Changing a nanobody against a bacterial DUF2695 protein

The target is a bacterial DUF2695 domain-containing protein: MDEKQRKKELTKEFKQKQREAFEQSLPMERVLFEKLFDYLDIKLEENECDDTNKLTREFLTKNKIENNQAVLSWLSENGGYCDCEILANIEEKFD

The starting binder is a nanobody, numbered sequentially along its chain: DVQLQASGGGSVQAGGSLRLSCVASQNISRFRRVGWYRQVPGSQRERVALILGSHIFYAGSVEGRFTISRDNAKNSIYLQMNNLKPEDSAVYYCRARRLRSYWGQGTQVTVSS

Predicted complex (target, then binder):
């Protein structure tokens, strides 16, 4: 393996580790986050964001998420303090 | 389904201005989330500006220099880019989102020293 190929392999391994760490950091299943983003998309069409995470809390309650405080903390730590920030800043991390 | 057509890119000297336009094939007013993203080859696409309802978000690197706007009557989304810098050179994409994302084909912006 030449030097250029070795550097490419190290970069690929680093990116893979970052992706795996993100997935392991999730406080609930990825599919639940995807449903949350869809819920917020629909609800924010009907209601303006009030700069709280009210709609997110409603989603977690409706879906009976037992660790909802952990989910809310994780969201705020990742830049989602309110419902519109969750759509603006958090959903793109799942792309 | 909606189709987005981005235009307004080009070459400009540092300090110059460009205005990007994105015209939608259908009524854009249905989309509470519209935005502009940019990508340099080999990098991830980055959000430049986003309108989400009454809220507007900018990347820190463009805040104060770029202005996103929309004109629902013209089915259009705009990005006014002032005081351009070489690091703003990228392909710019418009995006409209409601559950699904719809992307424009991109328009190249090149800023030379």

All structures and binding effects here are model predictions, and experiments might show something different.

Does F57L hurt or help the nanobody's predicted binding? It hurts. F57, in CDR2, rests against the target's A88, and with leucine there the model cannot place the binder with confidence. Alanine offers only a small nonpolar surface, which a flat ring may cover better than a shorter, branched side chain.

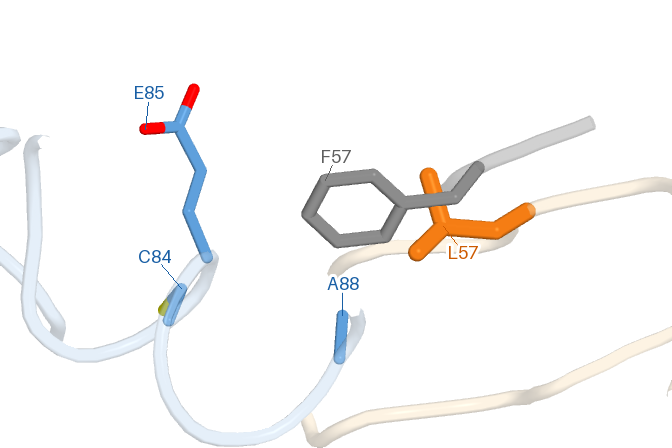
F57L beside the target's C84, E85 and A88, with the old side chain gray, the new one orange and target residues blue. Dashes in these pictures mark polar contacts in a single prediction; the discussion ignores those that don't recur across predictions.

Would R95H leave predicted binding unaffected? No, it drops. R95, in CDR3, forms a salt bridge with the target's E92, while the mutant has no dependable bound structure. Histidine is shorter than arginine and mostly uncharged at neutral pH, so it is probably a poor partner for that glutamate.

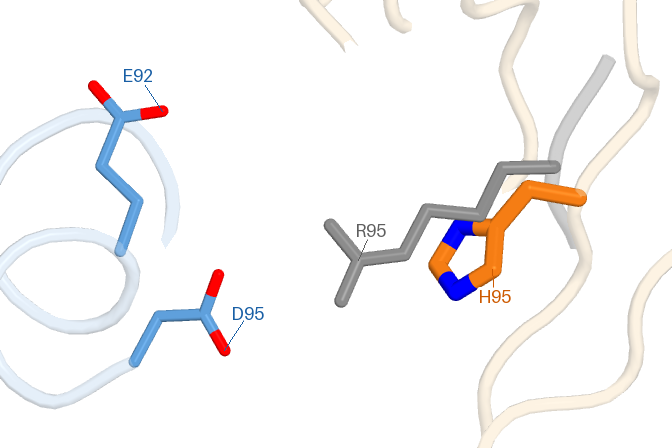
R95H with the target's E92 and D95.

What does R97H do to predicted affinity? It lowers it. R97, also in CDR3, lies along the target's E91 and makes a salt bridge with it. Histidine only grazes E91 and the target's D41, which suggests that this acidic patch needs arginine's reach and charge.

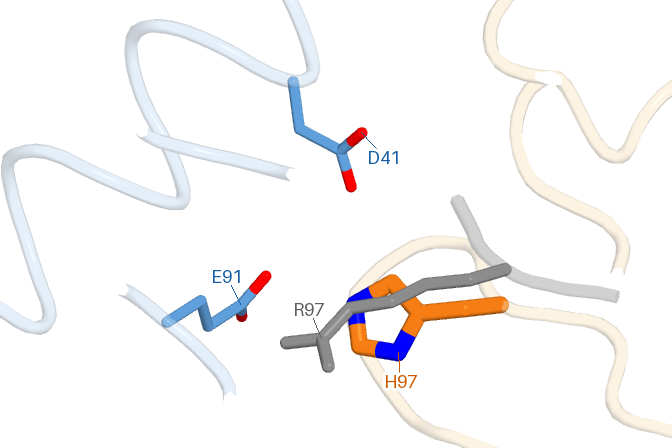
R97H with the target's D41 and E91.

Does L99W help or hurt binding in the model? It hurts. L99, in CDR3, sits against the target's D38 and I42, and its backbone hydrogen-bonds to D41. The tryptophan mutant cannot be positioned reliably, perhaps because the double ring is too bulky for this stretch of helix.

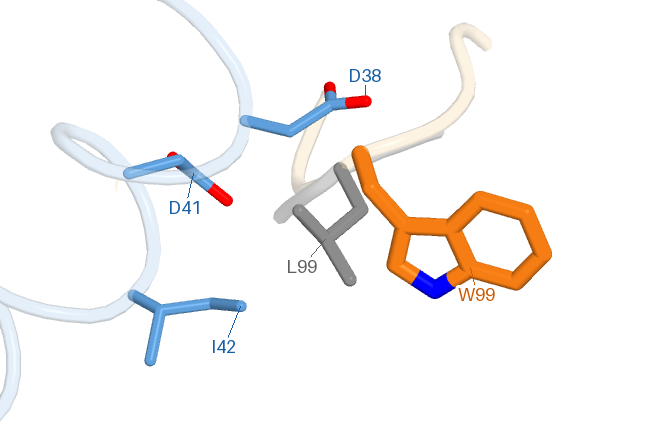
L99W with the target's D38, D41 and I42.

Is predicted binding indifferent to G53D? No, it falls. G53, in CDR2, just brushes the target's E48, and with aspartate the binding arrangement becomes uncertain. A negative charge beside a glutamate is a plausible cause, though the loop could also depend on glycine's flexibility.

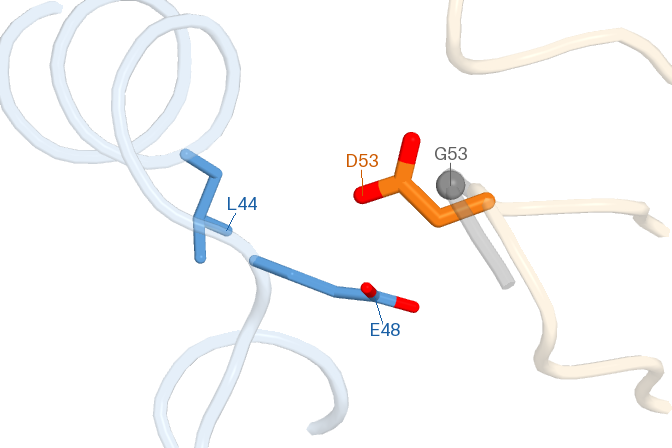
G53D with the target's L44 and E48.

How does S54H affect predicted affinity? It holds about steady. S54, in CDR2, hydrogen-bonds to the target's E48 through both backbone and side chain. Histidine keeps a side-chain hydrogen bond and leans against E48, but the backbone bond goes, as does the salt bridge from the binder's R32 to E48. The gains and losses seem to cancel, and the starting design remains the best design so far.

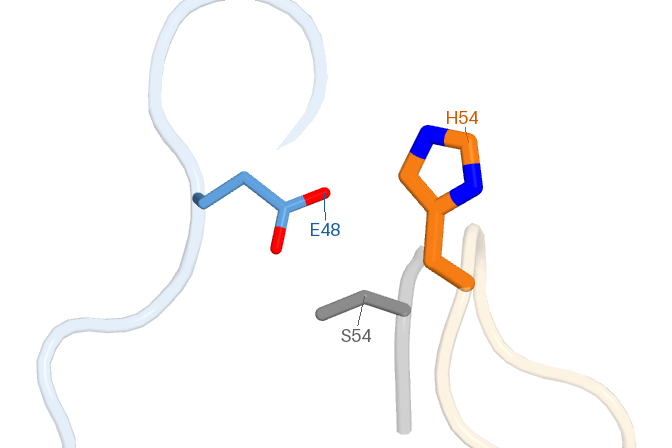
S54H with the target's E48.

Does R32Y hurt or help predicted binding? Neither. R32, in CDR1, lies against the target's L44 and E45, hydrogen-bonds to the L44 backbone and forms a salt bridge with E48. Tyrosine keeps only the packing against L44 and E45. The change is not kept, but it suggests that covering this helix surface matters more than carrying a charge.

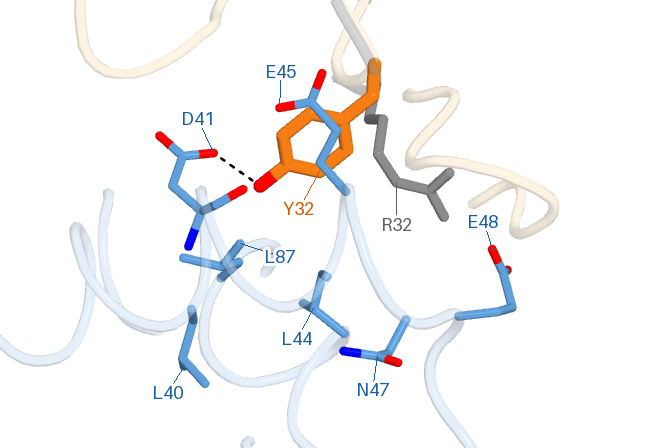
R32Y among target residues including D41, L44, E45 and E48.

Would F57W leave computed binding as it is? No, it weakens. Where phenylalanine rests on the target's A88, tryptophan makes no lasting contact with the target, and the binder's L52 loses its hold on the target's C84. With leucine also faring worse, the site appears to suit phenylalanine's particular size and shape.

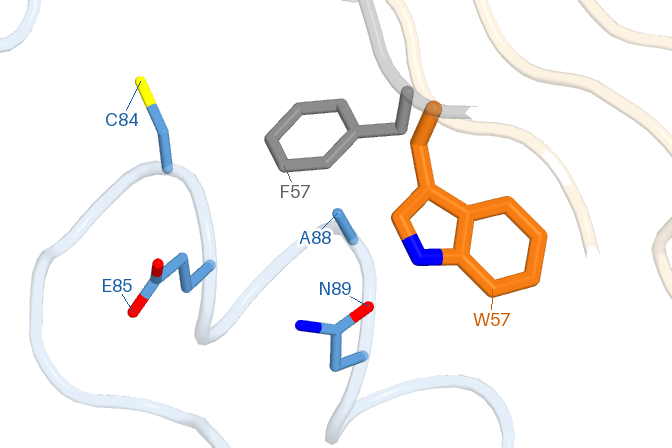
F57W with the target's C84, E85, A88 and N89.

What does L99Y do to modelled affinity? It lowers it. Leucine touches the target's D38 and I42 and bonds to D41 through its backbone, whereas the tyrosine mutant yields no trustworthy complex. Tyrosine's extra length or its polar hydroxyl may fit badly here, but there are no reliable contacts to check that against.

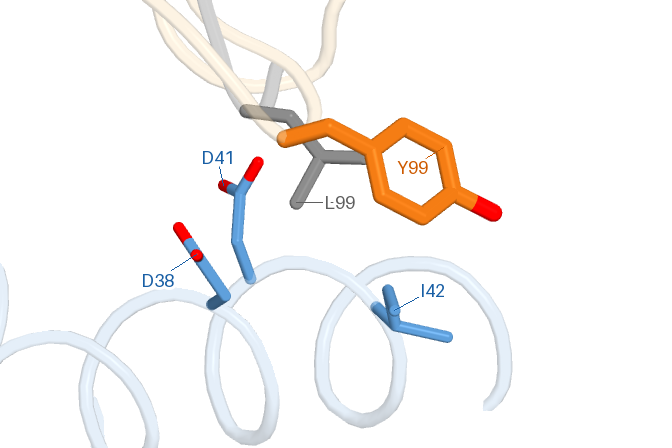
L99Y with the target's D38, D41 and I42.

Is H55Y a help or a hindrance to predicted binding? A hindrance. H55, in CDR2, hydrogen-bonds to the target's D51 and rests against C84. With tyrosine, the model is unsure how the binder sits. A larger, rigid ring may be unable to aim its hydroxyl at D51 while staying against C84.

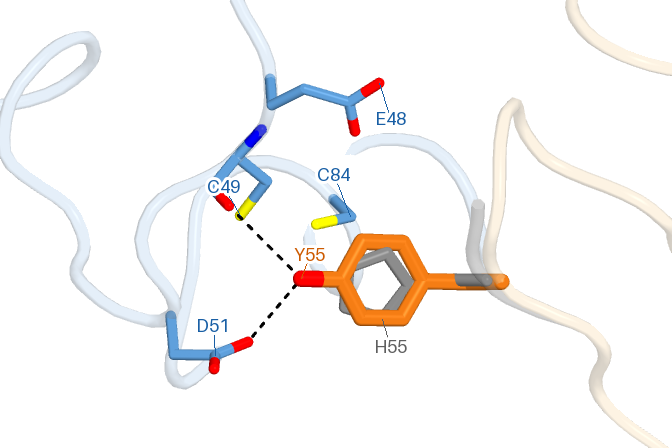
H55Y with the target's E48, C49, D51 and C84.

Would R32M leave predicted binding unchanged? No, it rises. Methionine gives up arginine's salt bridge to the target's E48 and its hydrogen bond to the L44 backbone, but keeps the packing against L44 and E45 and adds D41. Elsewhere, the binder's F57 gains contact with the target's C84, and the binder's L99 trades packing against I42 for D41. A flexible, nonpolar chain probably follows this helix surface more closely than arginine or a stiff tyrosine ring. This mutant becomes the best design so far, and R32M is carried forward.

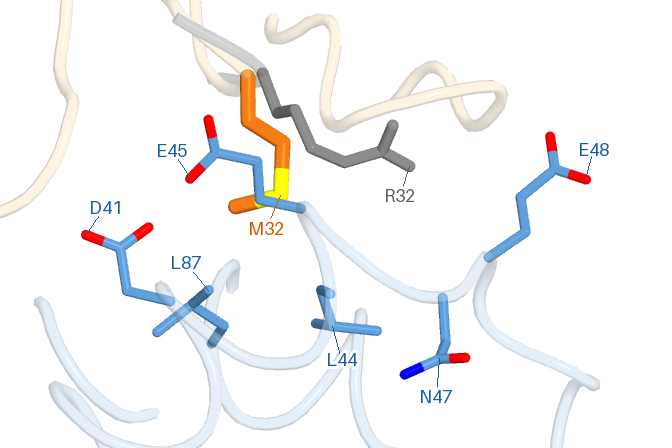
R32M among target residues including D41, L44, E45 and E48.

What does S54N do to predicted affinity? Nothing meaningful. In the R32M design, serine hydrogen-bonds to the target's E48, while asparagine simply rests against it. Together with the histidine result, this suggests that the exact bonding to E48 matters little. Serine stays.

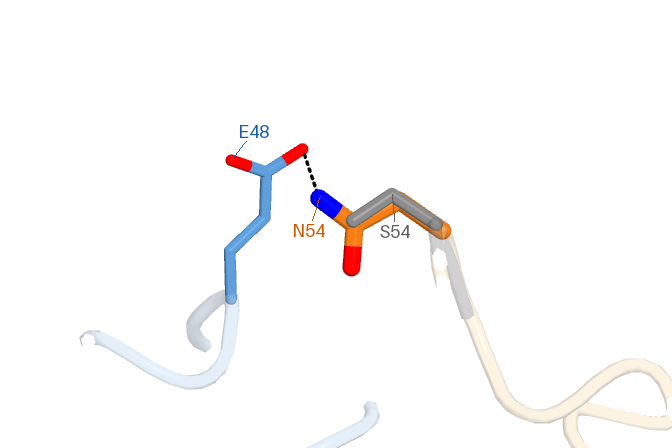
S54N with the target's E48.

Does H55R hurt or help modelled binding? It helps. Arginine turns histidine's hydrogen bond with the target's D51 into a salt bridge, adds a hydrogen bond to the C49 backbone and stays against C84, although the binder's F57 loses contact with the target's E85. Unlike tyrosine, arginine is flexible and positively charged, which likely lets it reach both the acid and the backbone of this loop. R32M/H55R is now the best design so far.

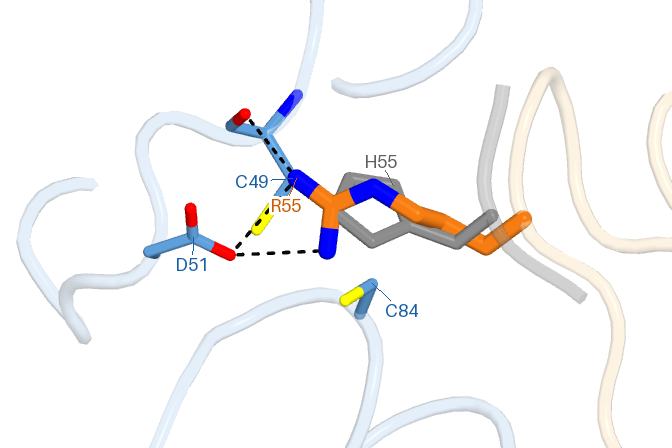
H55R with the target's C49, D51 and C84.

Would L99F leave predicted binding unaffected? Yes, essentially. Phenylalanine keeps leucine's packing against the target's D38 and D41 and adds I42, but the backbone hydrogen bond to D41 disappears and the binder's R98 no longer lies against the target's E45. A ring can therefore be accommodated, so the trouble with tyrosine and tryptophan may be their added size or polar groups, though those were tried on the starting design. Leucine stays.

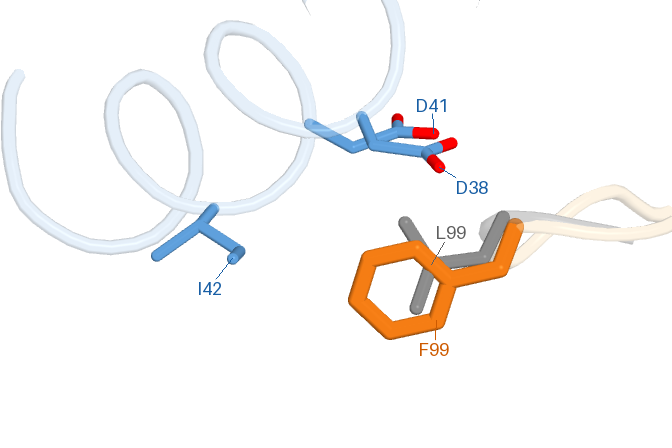
L99F with the target's D38, D41 and I42.

How does L52F affect computed affinity? It lowers it. L52, in CDR2, nestles against the target's L87 and A88. Phenylalanine keeps those contacts and also reaches L44 and C84, while the binder's M32 loses touch with the target's D41. The added contacts do not explain a drop, but the ring may crowd M32, which also lies against L44. The change is set aside.

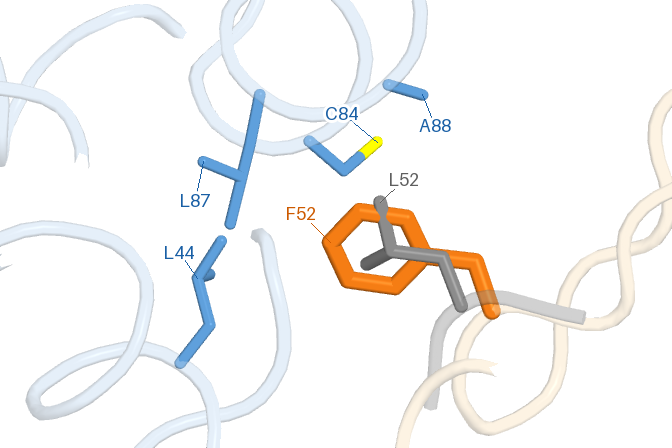
L52F with the target's L44, C84, L87 and A88.

Does I28L help or hurt predicted binding? Neither. At this CDR1 position, neither isoleucine nor leucine makes sustained contact with the target, so exchanging such similar side chains presumably leaves the interface alone. Isoleucine stays.

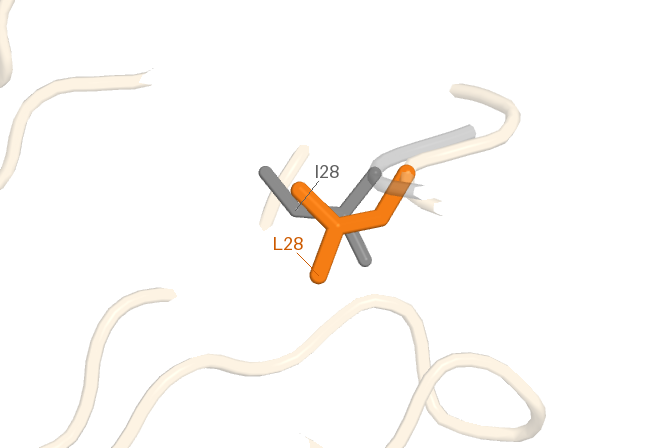
I28L, with no target residue close enough to be drawn.

The best design overall is R32M/H55R: DVQLQASGGGSVQAGGSLRLSCVASQNISRFMRVGWYRQVPGSQRERVALILGSRIFYAGSVEGRFTISRDNAKNSIYLQMNNLKPEDSAVYYCRARRLRSYWGQGTQVTVSS

It is predicted to bind far better than the starting nanobody, although confidence in its modelled interface is only moderate.

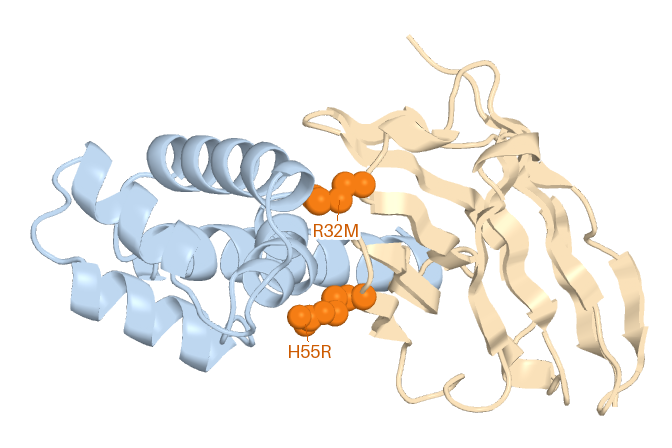
The final complex, with the target pale blue, the binder pale orange and the changed side chains as orange spheres.

For this target, the predictions favor long, positive side chains facing its acids. In the final model, the binder's R55 pairs with the target's D51, R97 with E91, and R95 with the target's D95 in place of its earlier partner E92. Arginine fares better than histidine at all three positions. Other contacts are untested by any change: the binder's R33 pairs with the target's D41 and E91, R98 with E45, and the framework R47 with E92. The binder's R47 also hydrogen-bonds to the target's N89 and A88 backbone, and its Y37 to E92.

Among these charges, the predictions favor nonpolar side chains of well-matched size. The binder's position 32 does best with methionine along the target's D41, L44 and E45, even at the cost of a salt bridge. The binder's L50, L52 and F57 together cover the target's C84, L87 and A88, and position 99 takes leucine or phenylalanine beside the target's D38 and D41. Binder positions 28 and 54 tolerate the changes tried, without gain.

On the binder, the predictions argue against aspartate at 53, phenylalanine at 52, tyrosine at 55, leucine or tryptophan at 57, and tyrosine or tryptophan at 99. A larger side chain can touch more of this target and still be predicted to bind less well.